The target is a YlxR domain-containing protein.

Target sequence: MHIGPVRTCVGCRLRAVDAELLRVVLVAGVLVPDPGRRRPGRGAWLHPDPECLRVAERRRAFPRALRVPGPLDVAAVREHLEQRLGT

Starting nanobody: QLQLVESGGGLVQPGGSLRLSCAASGFSISKYVDAWVRQPHGKGLEYIATIHQDGSTIYYSDSVKGRFTISRDNAKNTLYLQMNSLKPEDTAMYYCARLNVTYDGYYWYKGQGTQVTVSS

Predicted structure:
């Protein structure tokens, strides 16, 4: 059974169904979480895991995936993960 | 209710300067990023500059880099756009916007706009 599209995490490079990943989009030059997956535009996909975020930031994966010049601030995504994992 | 009110627009000659202000009133209960966007007549919106809540600048569009400066005064809850070396292509309605980023996503608040016209 396949519930949704399969995407690649930009941090660890492993594939997962989109329901297991956090979509991240660029809005007005700001990298923001899109947990509802409803926002328009190009997205990047990330396991909701601080290690995947750390690897993605170190390797500048978000500018590459979103086809923009970097670097991009990941603070909003980091805070989303902190809230998700702290509940 | 959060409200954003832009001011400082007007008519200016090419090469001139204007400073736009955006006064915010009401409550903001989430983290946010402020932006200036513009809409030339008959065209879509262009995000031209953004600034993070900590005062760091995040983005300038290529069309305004080196000429425009975004800043904010958190004590006054006010956003500014200093526009120098203005060109006729800068003629547009200018809006300030506040992006609130939340756990569930984000949403924008936008003002009513102020007209900037650059003409001889």
């Amino acid at each position: 059974m396949h519930i949704g599209p399969v995407r690649t995490c930009v941090g660890c490079r492993l594939r997962a169904v989109d329901a297991e990943l956090l979509r991240v989009v660029l809005v007005a030059g700001v990298l923001v979480p899109d947990p509802g997956r409803r926002r328009p535009g190009r997205g990047a996909w990330l396991h909701p895991d601080p290690e995947c975020l750390r690897v993605a930031e170190r390797r500048r994966a978000f500018p590459r995936a979103l086809r923009v010049p970097g670097p991009l601030d990941v603070a909003a995504v980091r805070e989303h993960l902190e809230q998700r994992l702290g509940t | 209710q959060l409200q954003l009110v832009e001011s400082g627009g007007g008519l200016v000659q090419p090469g001139g300067s204007l400073r736009l202000s955006c006064a915010a009133s009401g409550f903001s209960i989430s983290k946010y990023v402020d932006a200036w966007v513009r809409q030339p007549h008959g065209k879509g919106l262009e995000y031209i500059a953004t600034i993070h809540q900590d005062g760091s600048t995040i983005y300038y569009s290529d069309s305004v880099k080196g000429r425009f400066t975004i800043s904010r005064d958190n004590a006054k809850n006010t956003l500014y756009l200093q526009m120098n070396s203005l060109k006729p292509e800068d003629t547009a309605m200018y809006y300030c916007a506040r992006l609130n980023v939340t756990y569930d996503g984000y949403y924008w608040y936008k003002g009513q706009g102020t007209q900037v016209t650059v003409s001889s």

All structures and binding effects here are model predictions, so experiments could tell a different story.

## Step 1: K31L, Q53S and Y106P

The nanobody's Y106 rested against target residues V27, V32 and R39, while its K31 and Q53 made no steady contact. The prediction for these three swaps: probably a far worse binder than the starting baseline.

No reliable pose emerged. Proline removes the aromatic ring and constrains the backbone, which may have hurt, but its effect was not isolated.

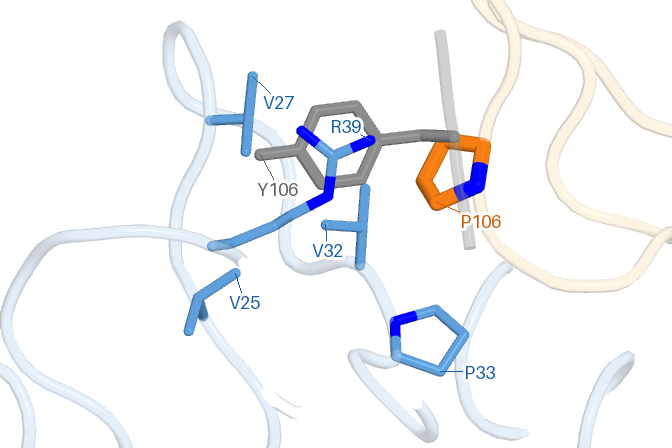
Y106P, with the old side chain in gray, the new one in orange and target residues, including V27, V32 and R39, in blue. Dashes in these pictures mark polar contacts in a single prediction; some don't hold up in repeat predictions, and the text doesn't count them.

## Step 2: T50A, L99Y and Y106P

Besides Y106, this step replaced T50, which hydrogen-bonded to the backbone of target A28, and L99, which touched target V30. Computed scoring placed the variant far below the baseline.

The nanobody could not be positioned with confidence. A lost hydrogen bond, added bulk at 99 or the proline could each have contributed.

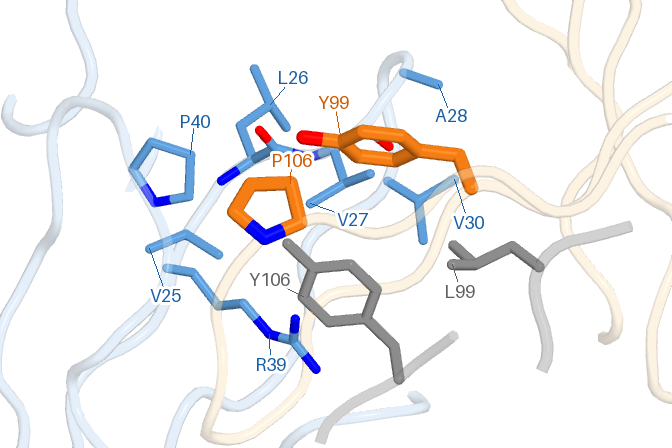
Y106P and L99Y overlaid on the baseline pose, near target V27, V30 and R39.

## Step 3: Y106D and W108M

Two binder aromatics changed together: Y106, beside target V27, V32 and R39, and W108, beside target A28. Our model estimated that the pair greatly diminished binding.

It found no convincing pose, perhaps because both swaps removed broad packing surfaces.

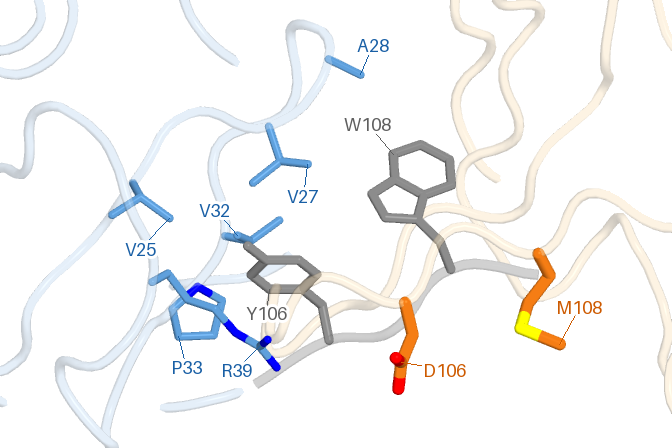
Y106D and W108M overlaid on the baseline pose, near target V27, A28, V32 and R39.

## Step 4: K31V and Y106Q

Valine replaced K31, which had no steady partner, and glutamine replaced the ring lying on target V27, V32 and R39. The forecast: probably a much worse binder.

The pose was uncertain. A flexible, polar amide is plausibly a poor substitute for a ring against two valines.

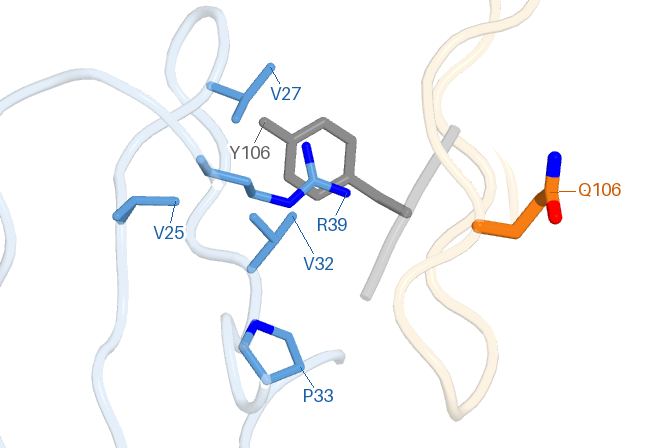
Y106Q beside target V27, V32 and R39.

## Step 5: K31H and Y106D

Here the noncontacting K31 became histidine, and aspartate took Y106's place by the target's valines and R39. Scoring put predicted binding far below the baseline.

No dependable pose resulted. Suspicion fell on position 106, the only one of the two with steady contacts to lose.

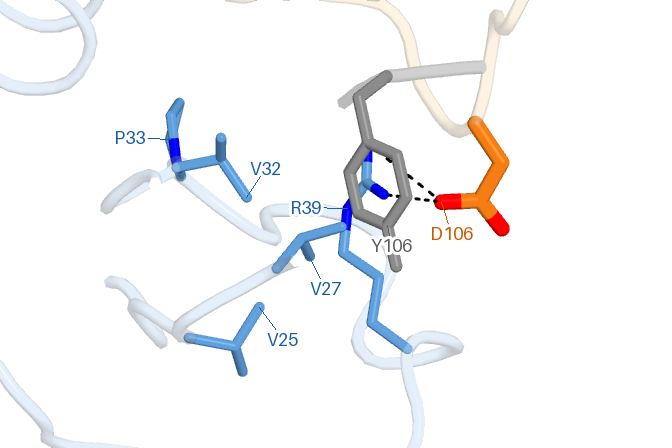
Y106D beside target V27, V32 and R39.

## Step 6: Y106D

This time only Y106 changed, at its site against target V27, V32 and R39. Our model estimated that the swap sharply weakened binding.

This swap was enough to leave the pose unresolved. Aspartate could in principle pair with arginine, but it is probably too short and too charged to cover the neighboring valines.

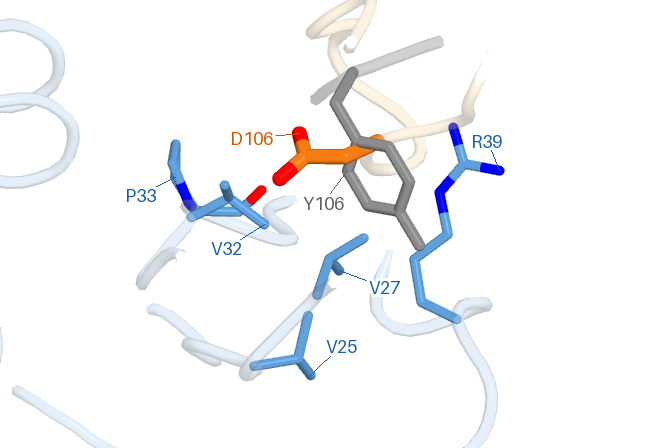
Y106D overlaid on the baseline pose, near target V27, V32 and R39.

## Step 7: Q53Y and Y106F

Q53, without a steady contact, became tyrosine, while Y106, against target V27, V32 and R39, lost only its hydroxyl. The prediction: probably a worse binder.

The pose was again uncertain, but the drop was smaller than before. Keeping a ring may have helped, with the remaining cost coming from the missing hydroxyl, Q53Y or both.

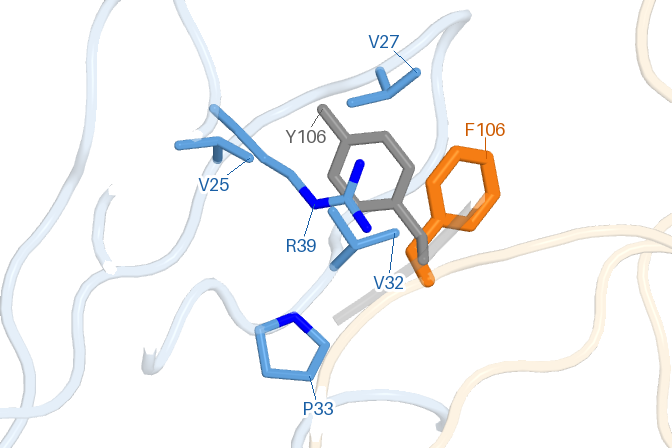
Y106F beside target V27, V32 and R39.

## Step 8: Y59L

The binder's Y59 lay against G29 in a target loop. Computed scoring placed Y59L above the baseline, and it became the new baseline.

The pose shifted, and L59 touched target G29, V68 and P69. Binder H52 gained a hydrogen bond to target G29's backbone and packing against L72, while binder T50 also reached G29. Binder V101 and Y106 lost target P33 and V32, respectively. The smaller leucine may have let the nanobody settle against these loops.

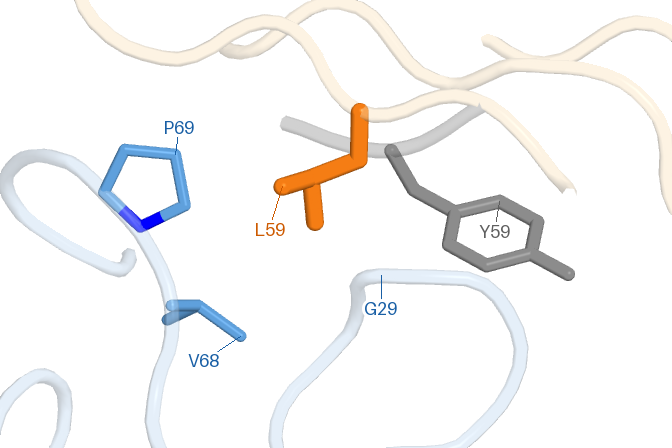
Y59L near target G29, V68 and P69, with the old binder overlaid on the new pose.

## Step 9: H52N

Asparagine replaced H52, which now bonded to target G29's backbone and touched L72. Our model estimated a large loss of binding.

No trustworthy pose remained. In this setting, the smaller asparagine may have been unable to bridge those two target residues.

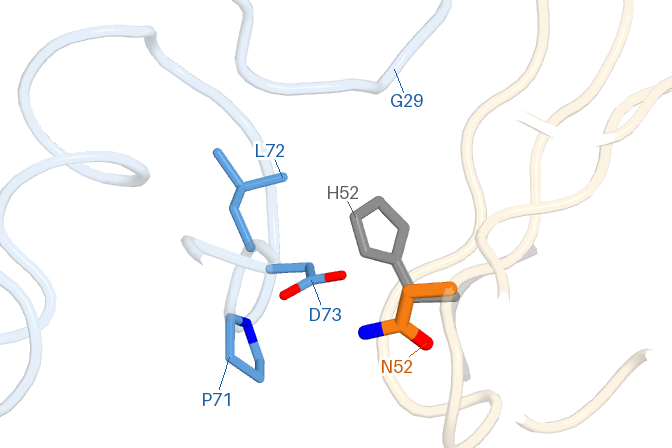
H52N overlaid on the baseline pose, near target G29, L72 and D73.

## Step 10: T57I and W108R

Binder T57 touched target G70 and hydrogen-bonded to P71's backbone; binder W108 leaned on target A28. The outlook for the pair: probably a far worse binder.

The model could not settle on a pose. Isoleucine lacks threonine's hydroxyl, and arginine brings charge to a nonpolar contact, so either could have hurt.

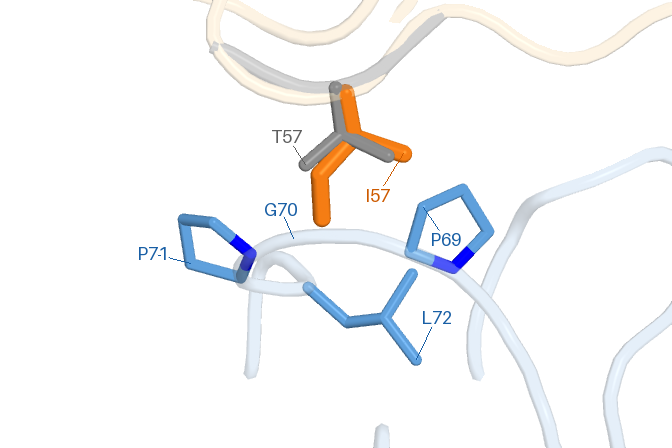
T57I overlaid on the baseline pose, near target G70 and P71.

## Step 11: Y103K and Y106W

Binder Y103 lay along H80, Q83 and R84 of a target helix, with a backbone hydrogen bond to H80. Binder Y106 touched target V27 and R39. Scoring placed the pair's predicted binding below the baseline.

In a shifted pose, K103 kept only target Q83 and R84. W106 added target V32 and P33, including a hydrogen bond to P33's backbone, but binder H52 traded target G29 and L72 for D73. The losses apparently outweighed the larger ring's gains.

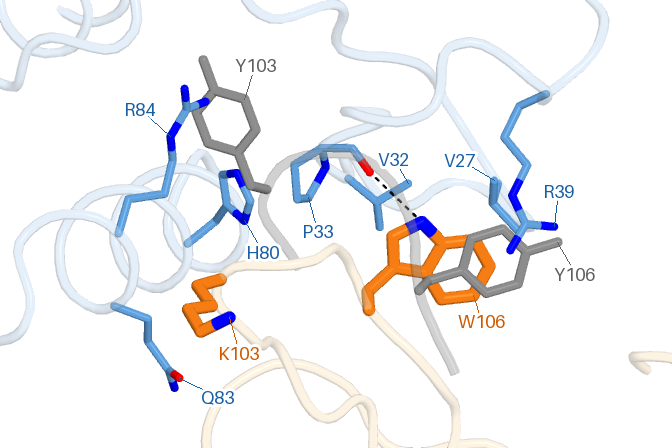
Y103K and Y106W near target V32, P33, H80 and R84, with the old binder overlaid on the new pose.

## Step 12: T50D, S56T and Y106H

T50 bonded to target A28's backbone and touched G29, S56 grazed target P71, and Y106 met target V27 and R39. Our model estimated that swapping all three greatly reduced binding.

There was no credible pose. Burying a charge at 50 or using a smaller, more polar ring at 106 might explain it.

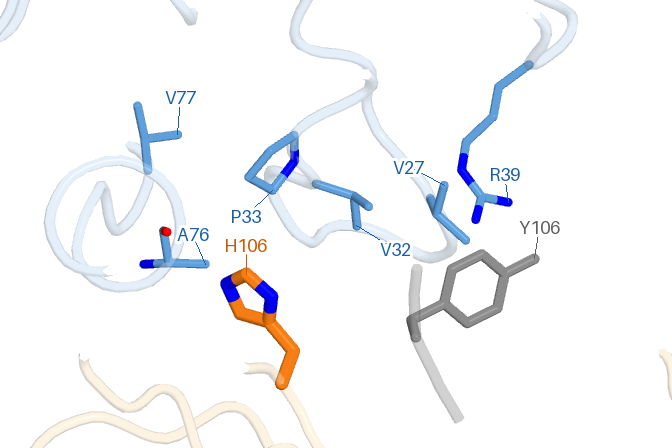
Y106H overlaid on the baseline pose, near target V27, V32 and R39.

## Step 13: T57S and G105E

Binder T57 contacted target G70 and P71, while binder G105 just brushed target V32 and R39. The prediction for these swaps: probably a much worse binder.

The pose was unresolved. Serine gives up a methyl group, and glutamate may crowd or strain a loop suited to glycine, but neither was tested alone.

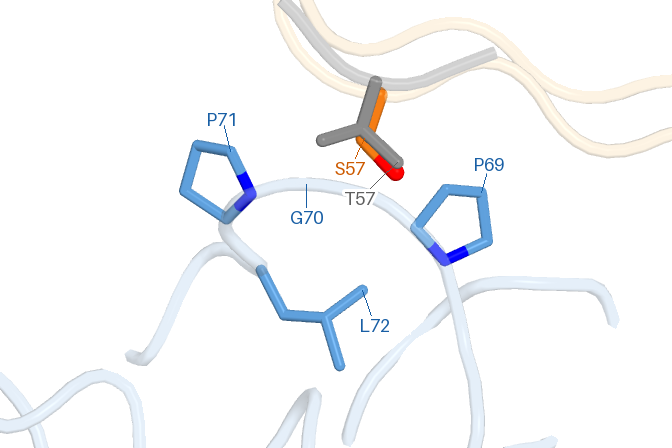
T57S overlaid on the baseline pose, near target G70 and P71.

## Step 14: T57I

This swap isolated T57, with its packing against target G70 and hydrogen bond to P71's backbone. Computed scoring put it below the baseline.

I57 only grazed target P71, and binder T50, H52 and L59 lost packing with target G29, L72 and P69, respectively. The hydroxyl may have helped anchor this particular pose.

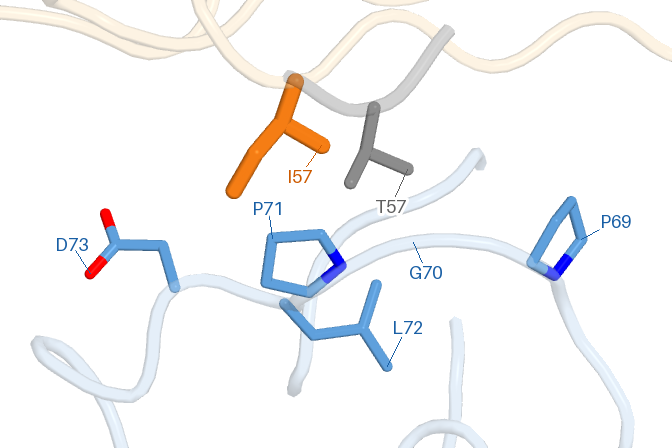
T57I beside target G70, P71 and L72.

## Step 15: H52N, T57I and L59Y

All three positions faced target loops: H52 met G29 and L72, T57 met G70 and P71, and L59 met G29, V68 and P69. Our model estimated that the trio boosted binding, and it became the baseline, undoing Y59L.

The pose shifted. N52 hydrogen-bonded to target D73, I57 lay along target P71, L72 and D73, and Y59 covered target A28 and G29. Binder T50, L99 and V101 also gained target V30, V32 and E79, respectively. H52N and T57I had each fared worse with leucine at 59, so the swaps seem to have depended on one another.

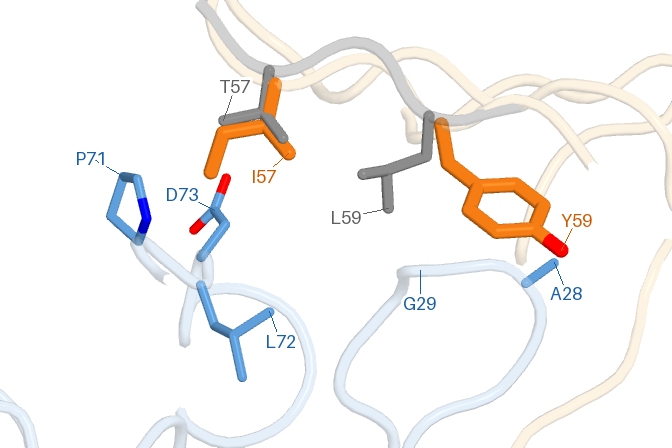
T57I and L59Y near target A28, G29 and P71 to D73, with the old binder overlaid on the new pose.

## Step 16: V33T and Y59W

Binder V33 touched target V30, and binder Y59 covered target A28 and G29. The forecast: probably a better binder. Both swaps were kept.

T33 and W59 retained the same partners, while binder Y47 and N52 gained packing against target V27 and D73, respectively. Tryptophan's broad face may suit the small alanine and glycine, although V33T could share the credit.

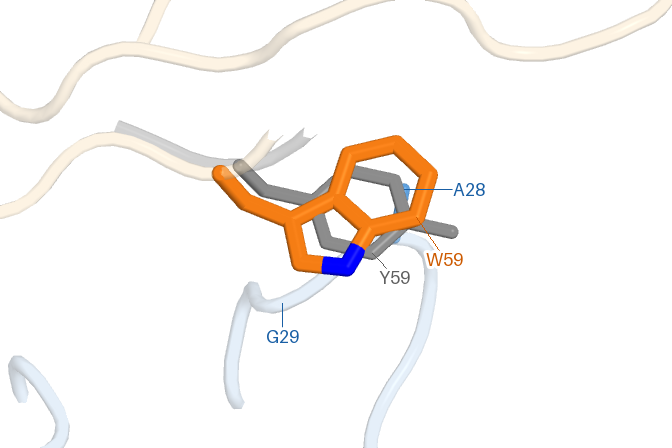
Y59W beside target A28 and G29.

## What this target wants

The best design came from step 16 and differed from the start by V33T, H52N, T57I and Y59W. It was predicted to bind far better than the start, with a confidently modelled interface.

Final nanobody: QLQLVESGGGLVQPGGSLRLSCAASGFSISKYTDAWVRQPHGKGLEYIATINQDGSIIWYSDSVKGRFTISRDNAKNTLYLQMNSLKPEDTAMYYCARLNVTYDGYYWYKGQGTQVTVSS

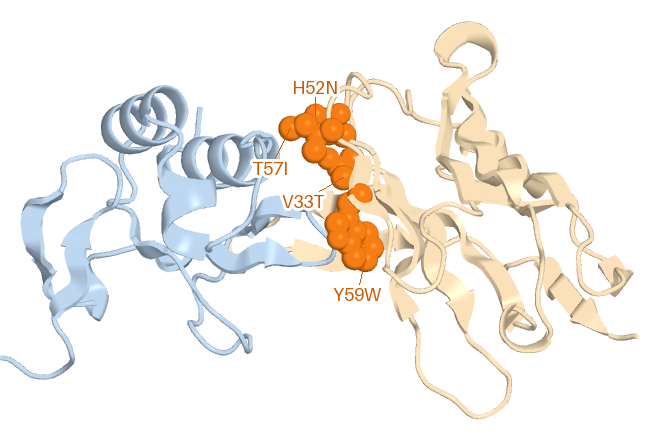
The final complex, with the target in pale blue, the binder in pale orange and side chains that differ from the start as orange spheres.

Around target V27 to V32, the predictions favor aromatics at binder positions 47 and 59, compact T33, nonpolar L99, and T50 bonding to the target backbone at A28. Along target P71 to D73, they favor a hydrogen-bonding asparagine at 52 and a nonpolar isoleucine at 57, provided these come together with an aromatic at 59.

The best model also keeps binder V101, T102 and Y103 against the target's A76 to R84 helix, through packing and backbone hydrogen bonds. Tyrosine is favored at 106, where it covers target V32 and R39 and hydrogen-bonds to the arginine.

The predictions argue most directly against aspartate at 106 and against changing 52 or 57 in isolation. Every other replacement of Y106 also fared worse, as did new charges at 50, 103, 105 and 108, but those always came with other swaps and are less certain warnings.